# Reshaping a nanobody against LYR motif-containing protein 9

The target is LYR motif-containing protein 9 from Oomycota: MESLRRESIALYRKIFRETRRLKPHERDYYRLFARGGFIGHSDEIDPARIKEIHERVLQDMEWILKKYTGKGLSSQ

The starting nanobody, numbered sequentially along its chain: QVQLQESGGGLVQPGGSLRLSCAASGFTFSDYDMYWVRQAPEKGLEWVSTIYSRKGLIYYKDSVKGRFTVSRDNAKNTLYLQMNSLKPEDAAQYYCAKDDEPSFFPIIEHLSRGQGTQVTVSS

This is the structural model for those sequences.
Amino acid sequence: MESLRRESIALYRKIFRETRRLKPHERDYYRLFARGGFIGHSDEIDPARIKEIHERVLQDMEWILKKYTGKGLSSQ
Amino acid sequence: QVQLQESGGGLVQPGGSLRLSCAASGFTFSDYDMYWVRQAPEKGLEWVSTIYSRKGLIYYKDSVKGRFTVSRDNAKNTLYLQMNSLKPEDAAQYYCAKDDEPSFFPIIEHLSRGQGTQVTVSS
């Protein structure tokens, strides 16, 4: 539980770091959904579902960054 | 098979009101975050509102906040959008949409949506 919560926070911070690469309107848009999604699912306790959500968020972020910047998520 | 059927569009004067409905089937409606998106002629899709499946969390595009109200009735598998104080810039095809996979934030272009219902605002 605590380990998965730390992973969720780290993912949230990664999204905010990576979205700096977007233009202001795109950045604000995707950050709104990121914030809403983390708040809206903050009481999820099933480890398998939490991991599924995290994987989908990374896949979507990869697609978004490729579309708007030409490069996916930073490897570091 | 996922089905989303929007209805309730029409022609209204500025300042008028419309209530849109979206009948959903082919999935467990109560498990999914639901979205309203819209598209004006020759423009891209624009997000309007989100109602999350959990916690009753609701977000609106800034330009519609205070005028539009999204709601859902999980017993009827129906999503609603009450639109008040309508403006000419609200004229668009309105779509009910859902995310096909669990995610915190959707890519609008990837959402499953219905055929839409037209909202026209003119004096």

Every structure and binding outcome here is predicted by computation, and none is measured.

## CDR3 and the target helices

Step 1. What happens if the binder's CDR3 gains bulk through Ile108 to Trp?

Result: Predicted affinity holds steady, and the starting design remains the parent sequence. Either side chain rests on target Tyr29, so the larger ring finds no new partner, while the binder's framework Trp47 loses touch with that tyrosine.

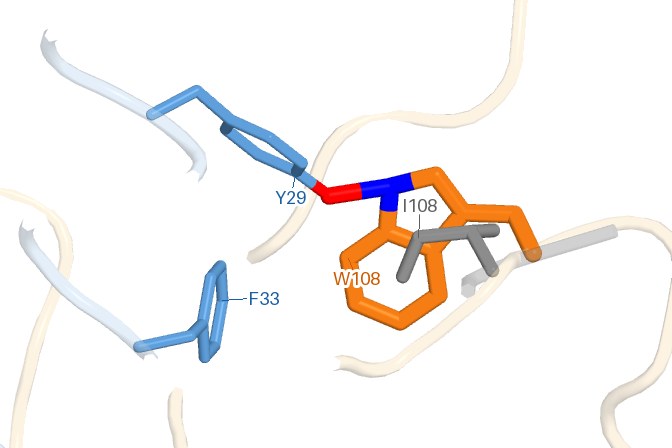
Ile108 to Trp near target Tyr29 and Phe33, with the old side chain gray, the new one orange and target residues blue. Throughout, dashed lines are the polar contacts of just the one model drawn; the text counts only contacts that most of the models share.

Step 2. How do Glu101 to Ser and Phe104 to Trp fare together in CDR3?

Result: The pair ranks better and enters the parent sequence. Ser101 replaces a salt bridge to target Arg56 with hydrogen bonds. Trp104 gives up target His41 but reaches Ser8, Leu11 and Tyr12. The indole may fill the space between helices more fully, though neither change can be credited alone.

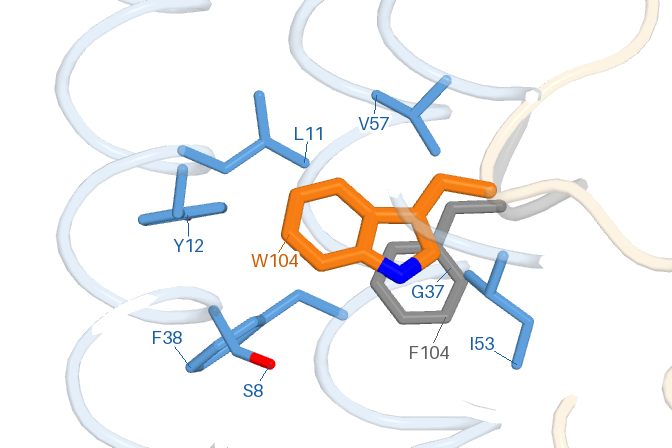
Phe104 to Trp among target Ser8, Leu11, Tyr12, Phe38 and Val57.

## CDR1, CDR2 and the glycine-rich stretch

Step 3. Does Asp33 to Ser in CDR1 make a difference?

Result: The design ranks about the same, so Asp33 stays. Serine drops the hydrogen bond to target His41, and binder Trp104 loses contact with target Ile53. Neither interaction appears decisive here.

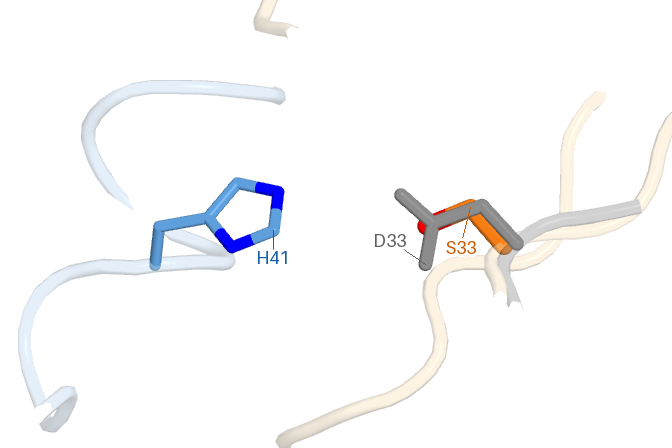
Asp33 to Ser beside target His41.

Step 4. What follows from Tyr52 to Asn in CDR2?

Result: Predicted affinity falls, and Tyr52 is retained. Tyrosine lies against target Gly36 and Gly37 and hydrogen bonds to the Gly37 backbone, whereas asparagine only grazes Gly40. Binder Asp99 and Ser101 also lose links to target Arg56. Glycines leave a helix surface exposed, which probably suits a broad ring.

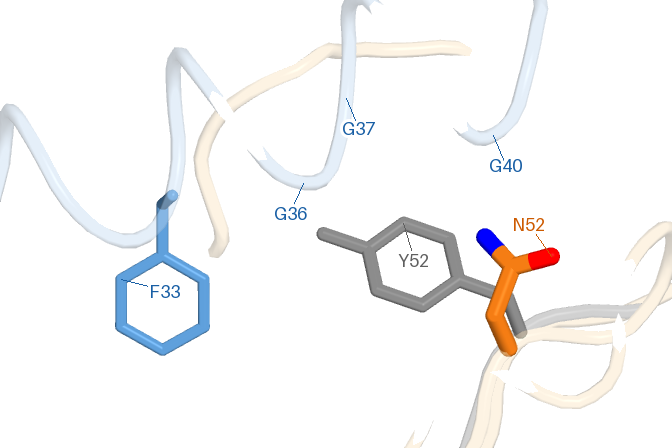
Tyr52 to Asn near target Phe33, Gly36, Gly37 and Gly40.

Step 5. And the same amide elsewhere in CDR2, with Leu57 to Asn?

Result: This is a predicted gain, and it is carried forward. A nonpolar contact with target Ile39 gives way to a hydrogen bond to the Gly36 backbone, and binder Tyr52 now also meets target Gly40. The accessible backbone seems to reward a short polar partner here.

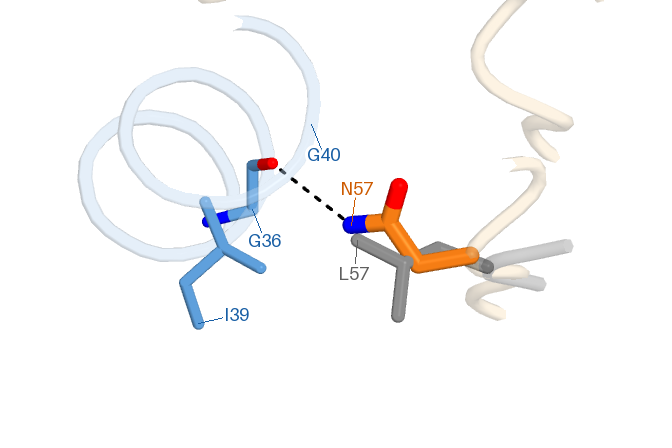
Leu57 to Asn beside target Gly36, Ile39 and Gly40.

## The hydrophobic center and its polar borders

Step 6. What does Phe105 to Leu do in CDR3?

Result: It is predicted to strengthen binding and joins the parent sequence. Leucine keeps target Ala34 and Met61, trading Phe33, Val57, Asp60 and Ile64 for Ile15 and Tyr30. Binder Trp104 gains a hydrogen bond between its backbone and that of target Ala34, and binder Asp99 no longer crowds the like-charged target Asp60. The smaller side chain may let the loop settle more comfortably.

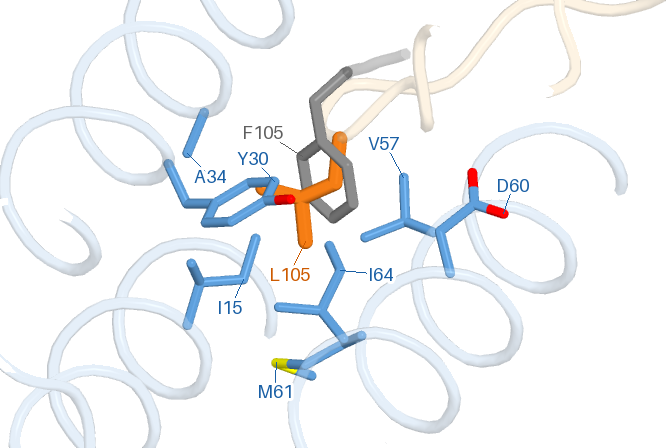
Phe105 to Leu among target Ile15, Tyr30, Ala34, Met61 and Ile64.

Step 7. How does CDR2 respond to Lys55 to Leu?

Result: Predicted binding is essentially unchanged, and Lys55 stays. Leucine still touches target Gly40 and Asp43 but lacks lysine's hydrogen bond to Ser42, suggesting that this bond adds little.

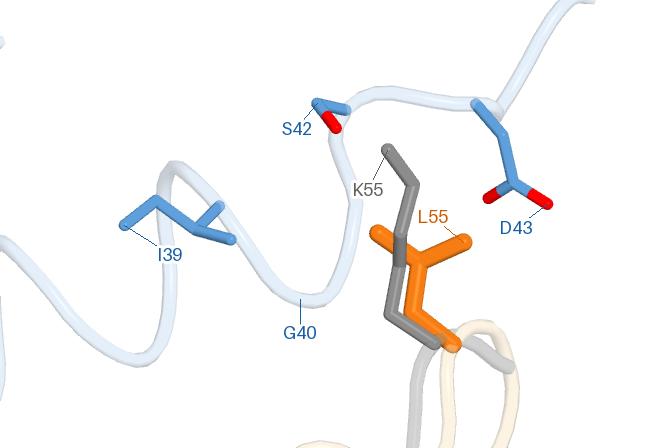
Lys55 to Leu near target Gly40, Ser42 and Asp43.

Step 8. What if a polar CDR3 side chain is lengthened, Ser101 to Gln?

Result: The design ranks level with the parent sequence, which keeps Ser101. The backbone hydrogen bond to target Arg56 survives, the side-chain one goes, and the extra length finds nothing new.

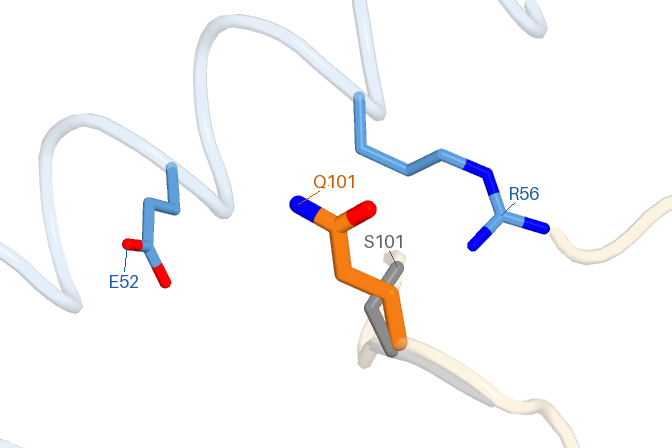
Ser101 to Gln beside target Glu52 and Arg56.

Step 9. Does swapping isomers in CDR3 matter, with Leu105 to Ile and Ile107 to Leu?

Result: The pair ranks worse and is dropped. Ile105 adds target Phe33, but Leu107 loses target Asp60, and the backbone bond from binder Trp104 to target Ala34 disappears. Since size is preserved, branching probably affects the fit, though either change could be responsible.

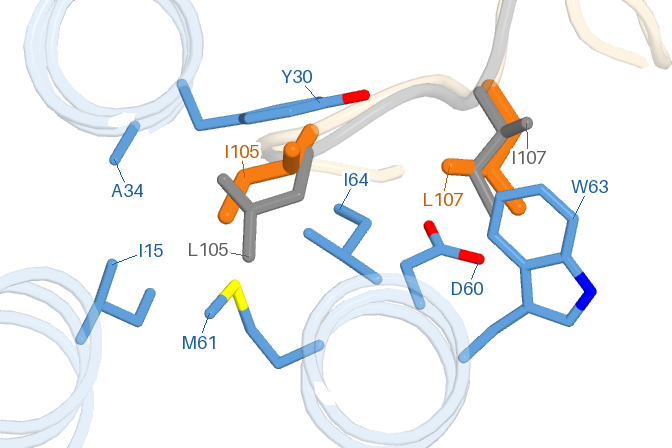
Leu105 to Ile and Ile107 to Leu near target Ala34, Asp60, Trp63 and Ile64.

Step 10. What comes of restoring the starting rings, Trp104 to Phe and Leu105 to Phe?

Result: The predicted loss is large, and the parent sequence stands. Phe104 picks up target His41 but lacks the reach to Ser8, Leu11 and Tyr12 and the backbone bond to Ala34. Phe105 touches more of the target than leucine does, a reminder that more contact need not mean a better fit. Both reversals may contribute.

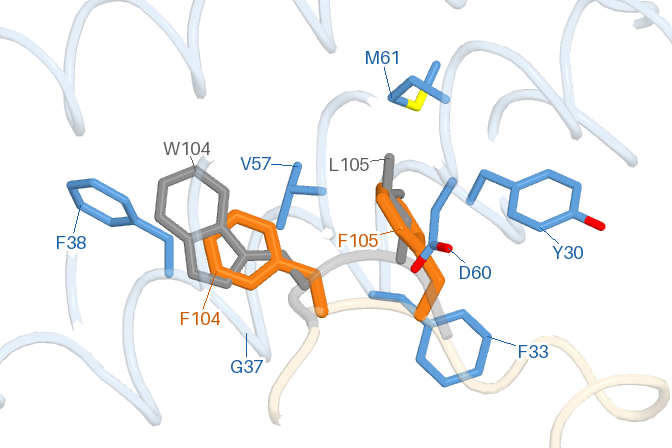
Trp104 to Phe and Leu105 to Phe among target Tyr30, Phe33, Phe38, Val57 and Met61.

## The charged helix face

Step 11. What happens when CDR3 gives up a charge through Asp99 to Leu?

Result: Predicted affinity rises, and Leu99 is adopted. The salt bridge to target Arg56 becomes a glancing touch, and binder Ser101 and Ser103 also lose contacts with that arginine. Meanwhile, binder Asp31 gains a backbone hydrogen bond to target Arg49. These contacts do not readily explain the gain; removing an acid near target Asp60 may help.

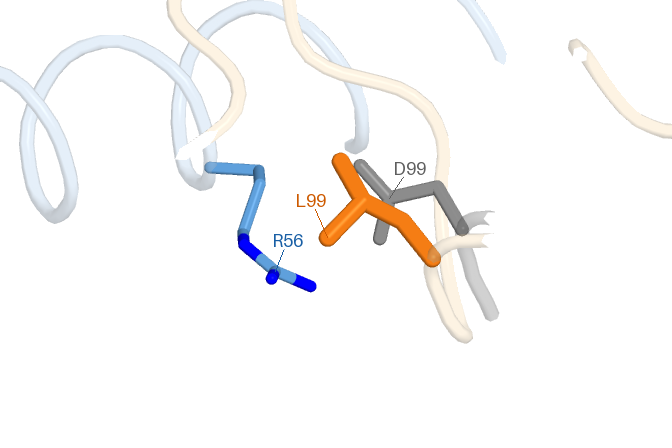
Asp99 to Leu beside target Arg56.

Step 12. How does Pro102 to His play out in the same loop?

Result: There is no clear predicted gain or loss, so Pro102 remains. Histidine keeps target Ile53 and adds a hydrogen bond to Arg49. Binder Ser101 switches from target Arg56 to Glu52, and binder Trp104 loses its backbone bond to target Ala34, so the effects may cancel.

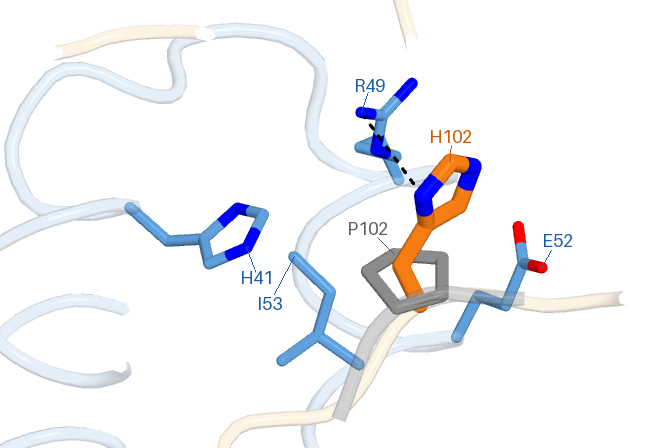
Pro102 to His near target Arg49, Glu52 and Ile53.

Step 13. What about Ser103 to Gln together with His110 to Tyr, both in CDR3?

Result: This is a far poorer predicted binder, and neither change is kept. Gln103 leans on target Arg56 in place of serine's hydrogen bond to Asp60, while Tyr110 stays against target Trp63 and adds a hydrogen bond. Binder Asp31 loses its bond to target Arg49. This step alone cannot assign the cost.

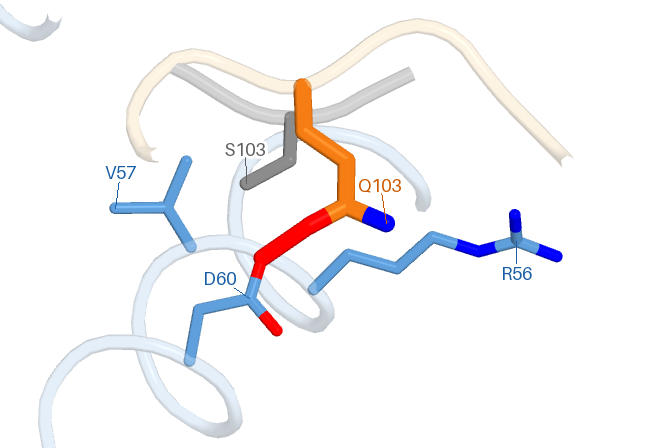
Ser103 to Gln near target Arg56, Val57 and Asp60.

Step 14. What does Ser103 to Gln do by itself?

Result: Predicted affinity falls steeply, so this change alone suffices for a large loss, and Ser103 stays. Glutamine does hydrogen bond to target Asp60 here, but binder Asp31 and Trp104 lose their backbone bonds to target Arg49 and Ala34, respectively. The longer side chain may displace the loop.

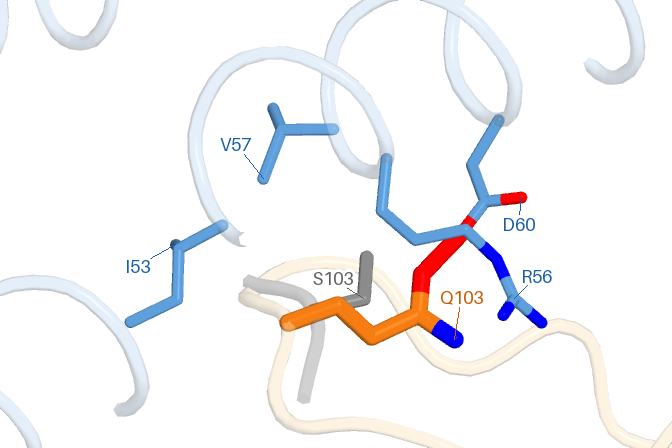
Ser103 to Gln among target Ile53, Arg56, Val57 and Asp60.

## The flanks of the CDR3 tip

Step 15. What is the effect of Pro106 to Ala?

Result: The design ranks better and becomes the parent sequence. Both residues touch target Phe33, but their surroundings shift. Binder Pro102 gains target Arg49 and Glu52, and binder Ser103 gains target Arg56, while several contacts go, including Trp104's backbone bond to target Ala34. Releasing proline's constraint may let the loop reseat.

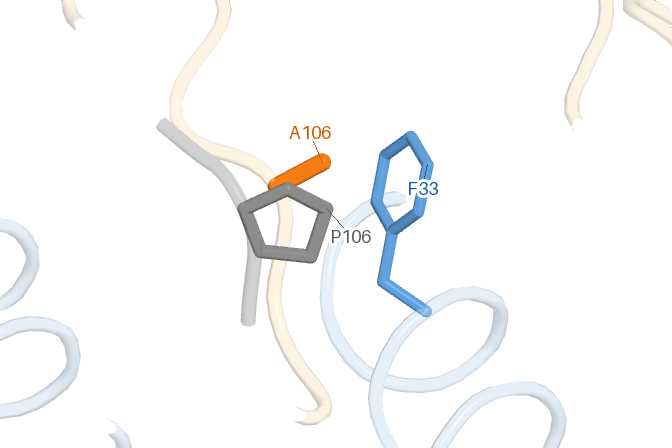
Pro106 to Ala beside target Phe33.

Step 16. How does the other flank take Pro102 to Tyr?

Result: The change is predicted to weaken binding and is set aside. Tyrosine meets the same target residues, Arg49, Glu52 and Ile53, while binder His110 loses a hydrogen bond to target Trp63. The local contacts leave the loss unexplained.

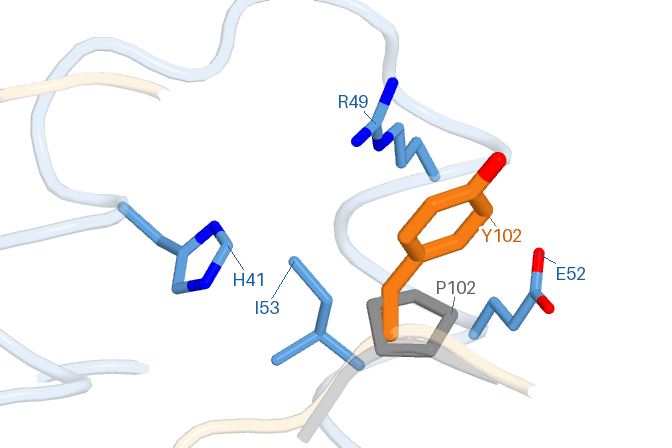
Pro102 to Tyr near target His41, Arg49, Glu52 and Ile53.

Step 17. What does a large ring bring, with Ala106 to Trp?

Result: It brings a predicted loss, so Ala106 stays. Tryptophan still contacts only target Phe33, although binder Tyr52 regains target His41. With alanine ahead of both proline and tryptophan, this position seems to suit a small residue.

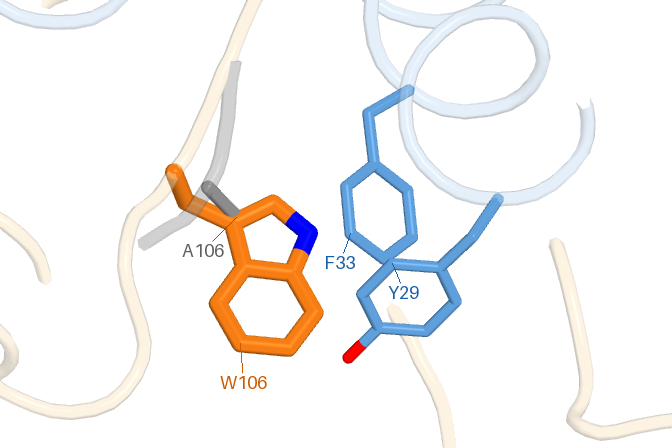
Ala106 to Trp beside target Tyr29 and Phe33.

## The whole interface

The best design comes from step 15 and is a far better predicted binder than the start. It carries Leu57 to Asn, Asp99 to Leu, Glu101 to Ser, Phe104 to Trp, Phe105 to Leu and Pro106 to Ala.

Its sequence: QVQLQESGGGLVQPGGSLRLSCAASGFTFSDYDMYWVRQAPEKGLEWVSTIYSRKGNIYYKDSVKGRFTVSRDNAKNTLYLQMNSLKPEDAAQYYCAKLDSPSWLAIIEHLSRGQGTQVTVSS

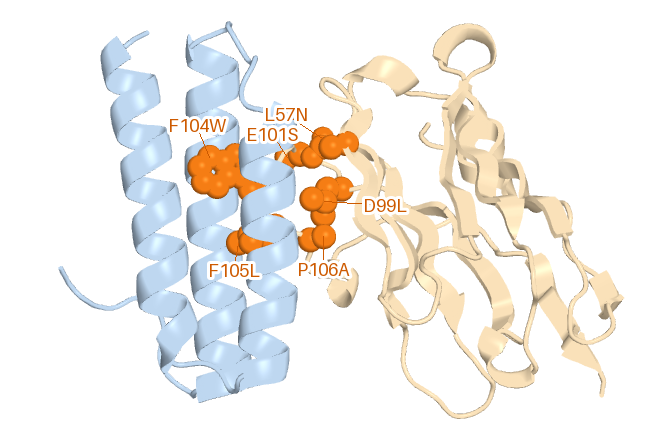
The final complex, with the target pale blue, the binder pale orange and side chains that differ from the start as orange spheres.

The predictions favor a closely fitted hydrophobic CDR3. Binder Trp104 reaches toward target Leu11, Tyr12 and Phe38, Leu105 sits against target Ala34 and Met61, and Ile107 lies on target Trp63 and Ile64. Small neighbors suit this core: serine at 103 facing target Asp60, and alanine at 106 facing target Phe33. Leucine is preferred to aspartate at 99. In CDR2, tyrosine at 52 and asparagine at 57 engage the target backbone at Gly37 and Gly36.

The changes tried at binder positions 33, 55 and 108 matter little. The predictions argue against asparagine at 52, tyrosine at 102, glutamine at 103, tryptophan at 106, paired phenylalanines at 104 and 105, and the combined isomer swap at 105 and 107.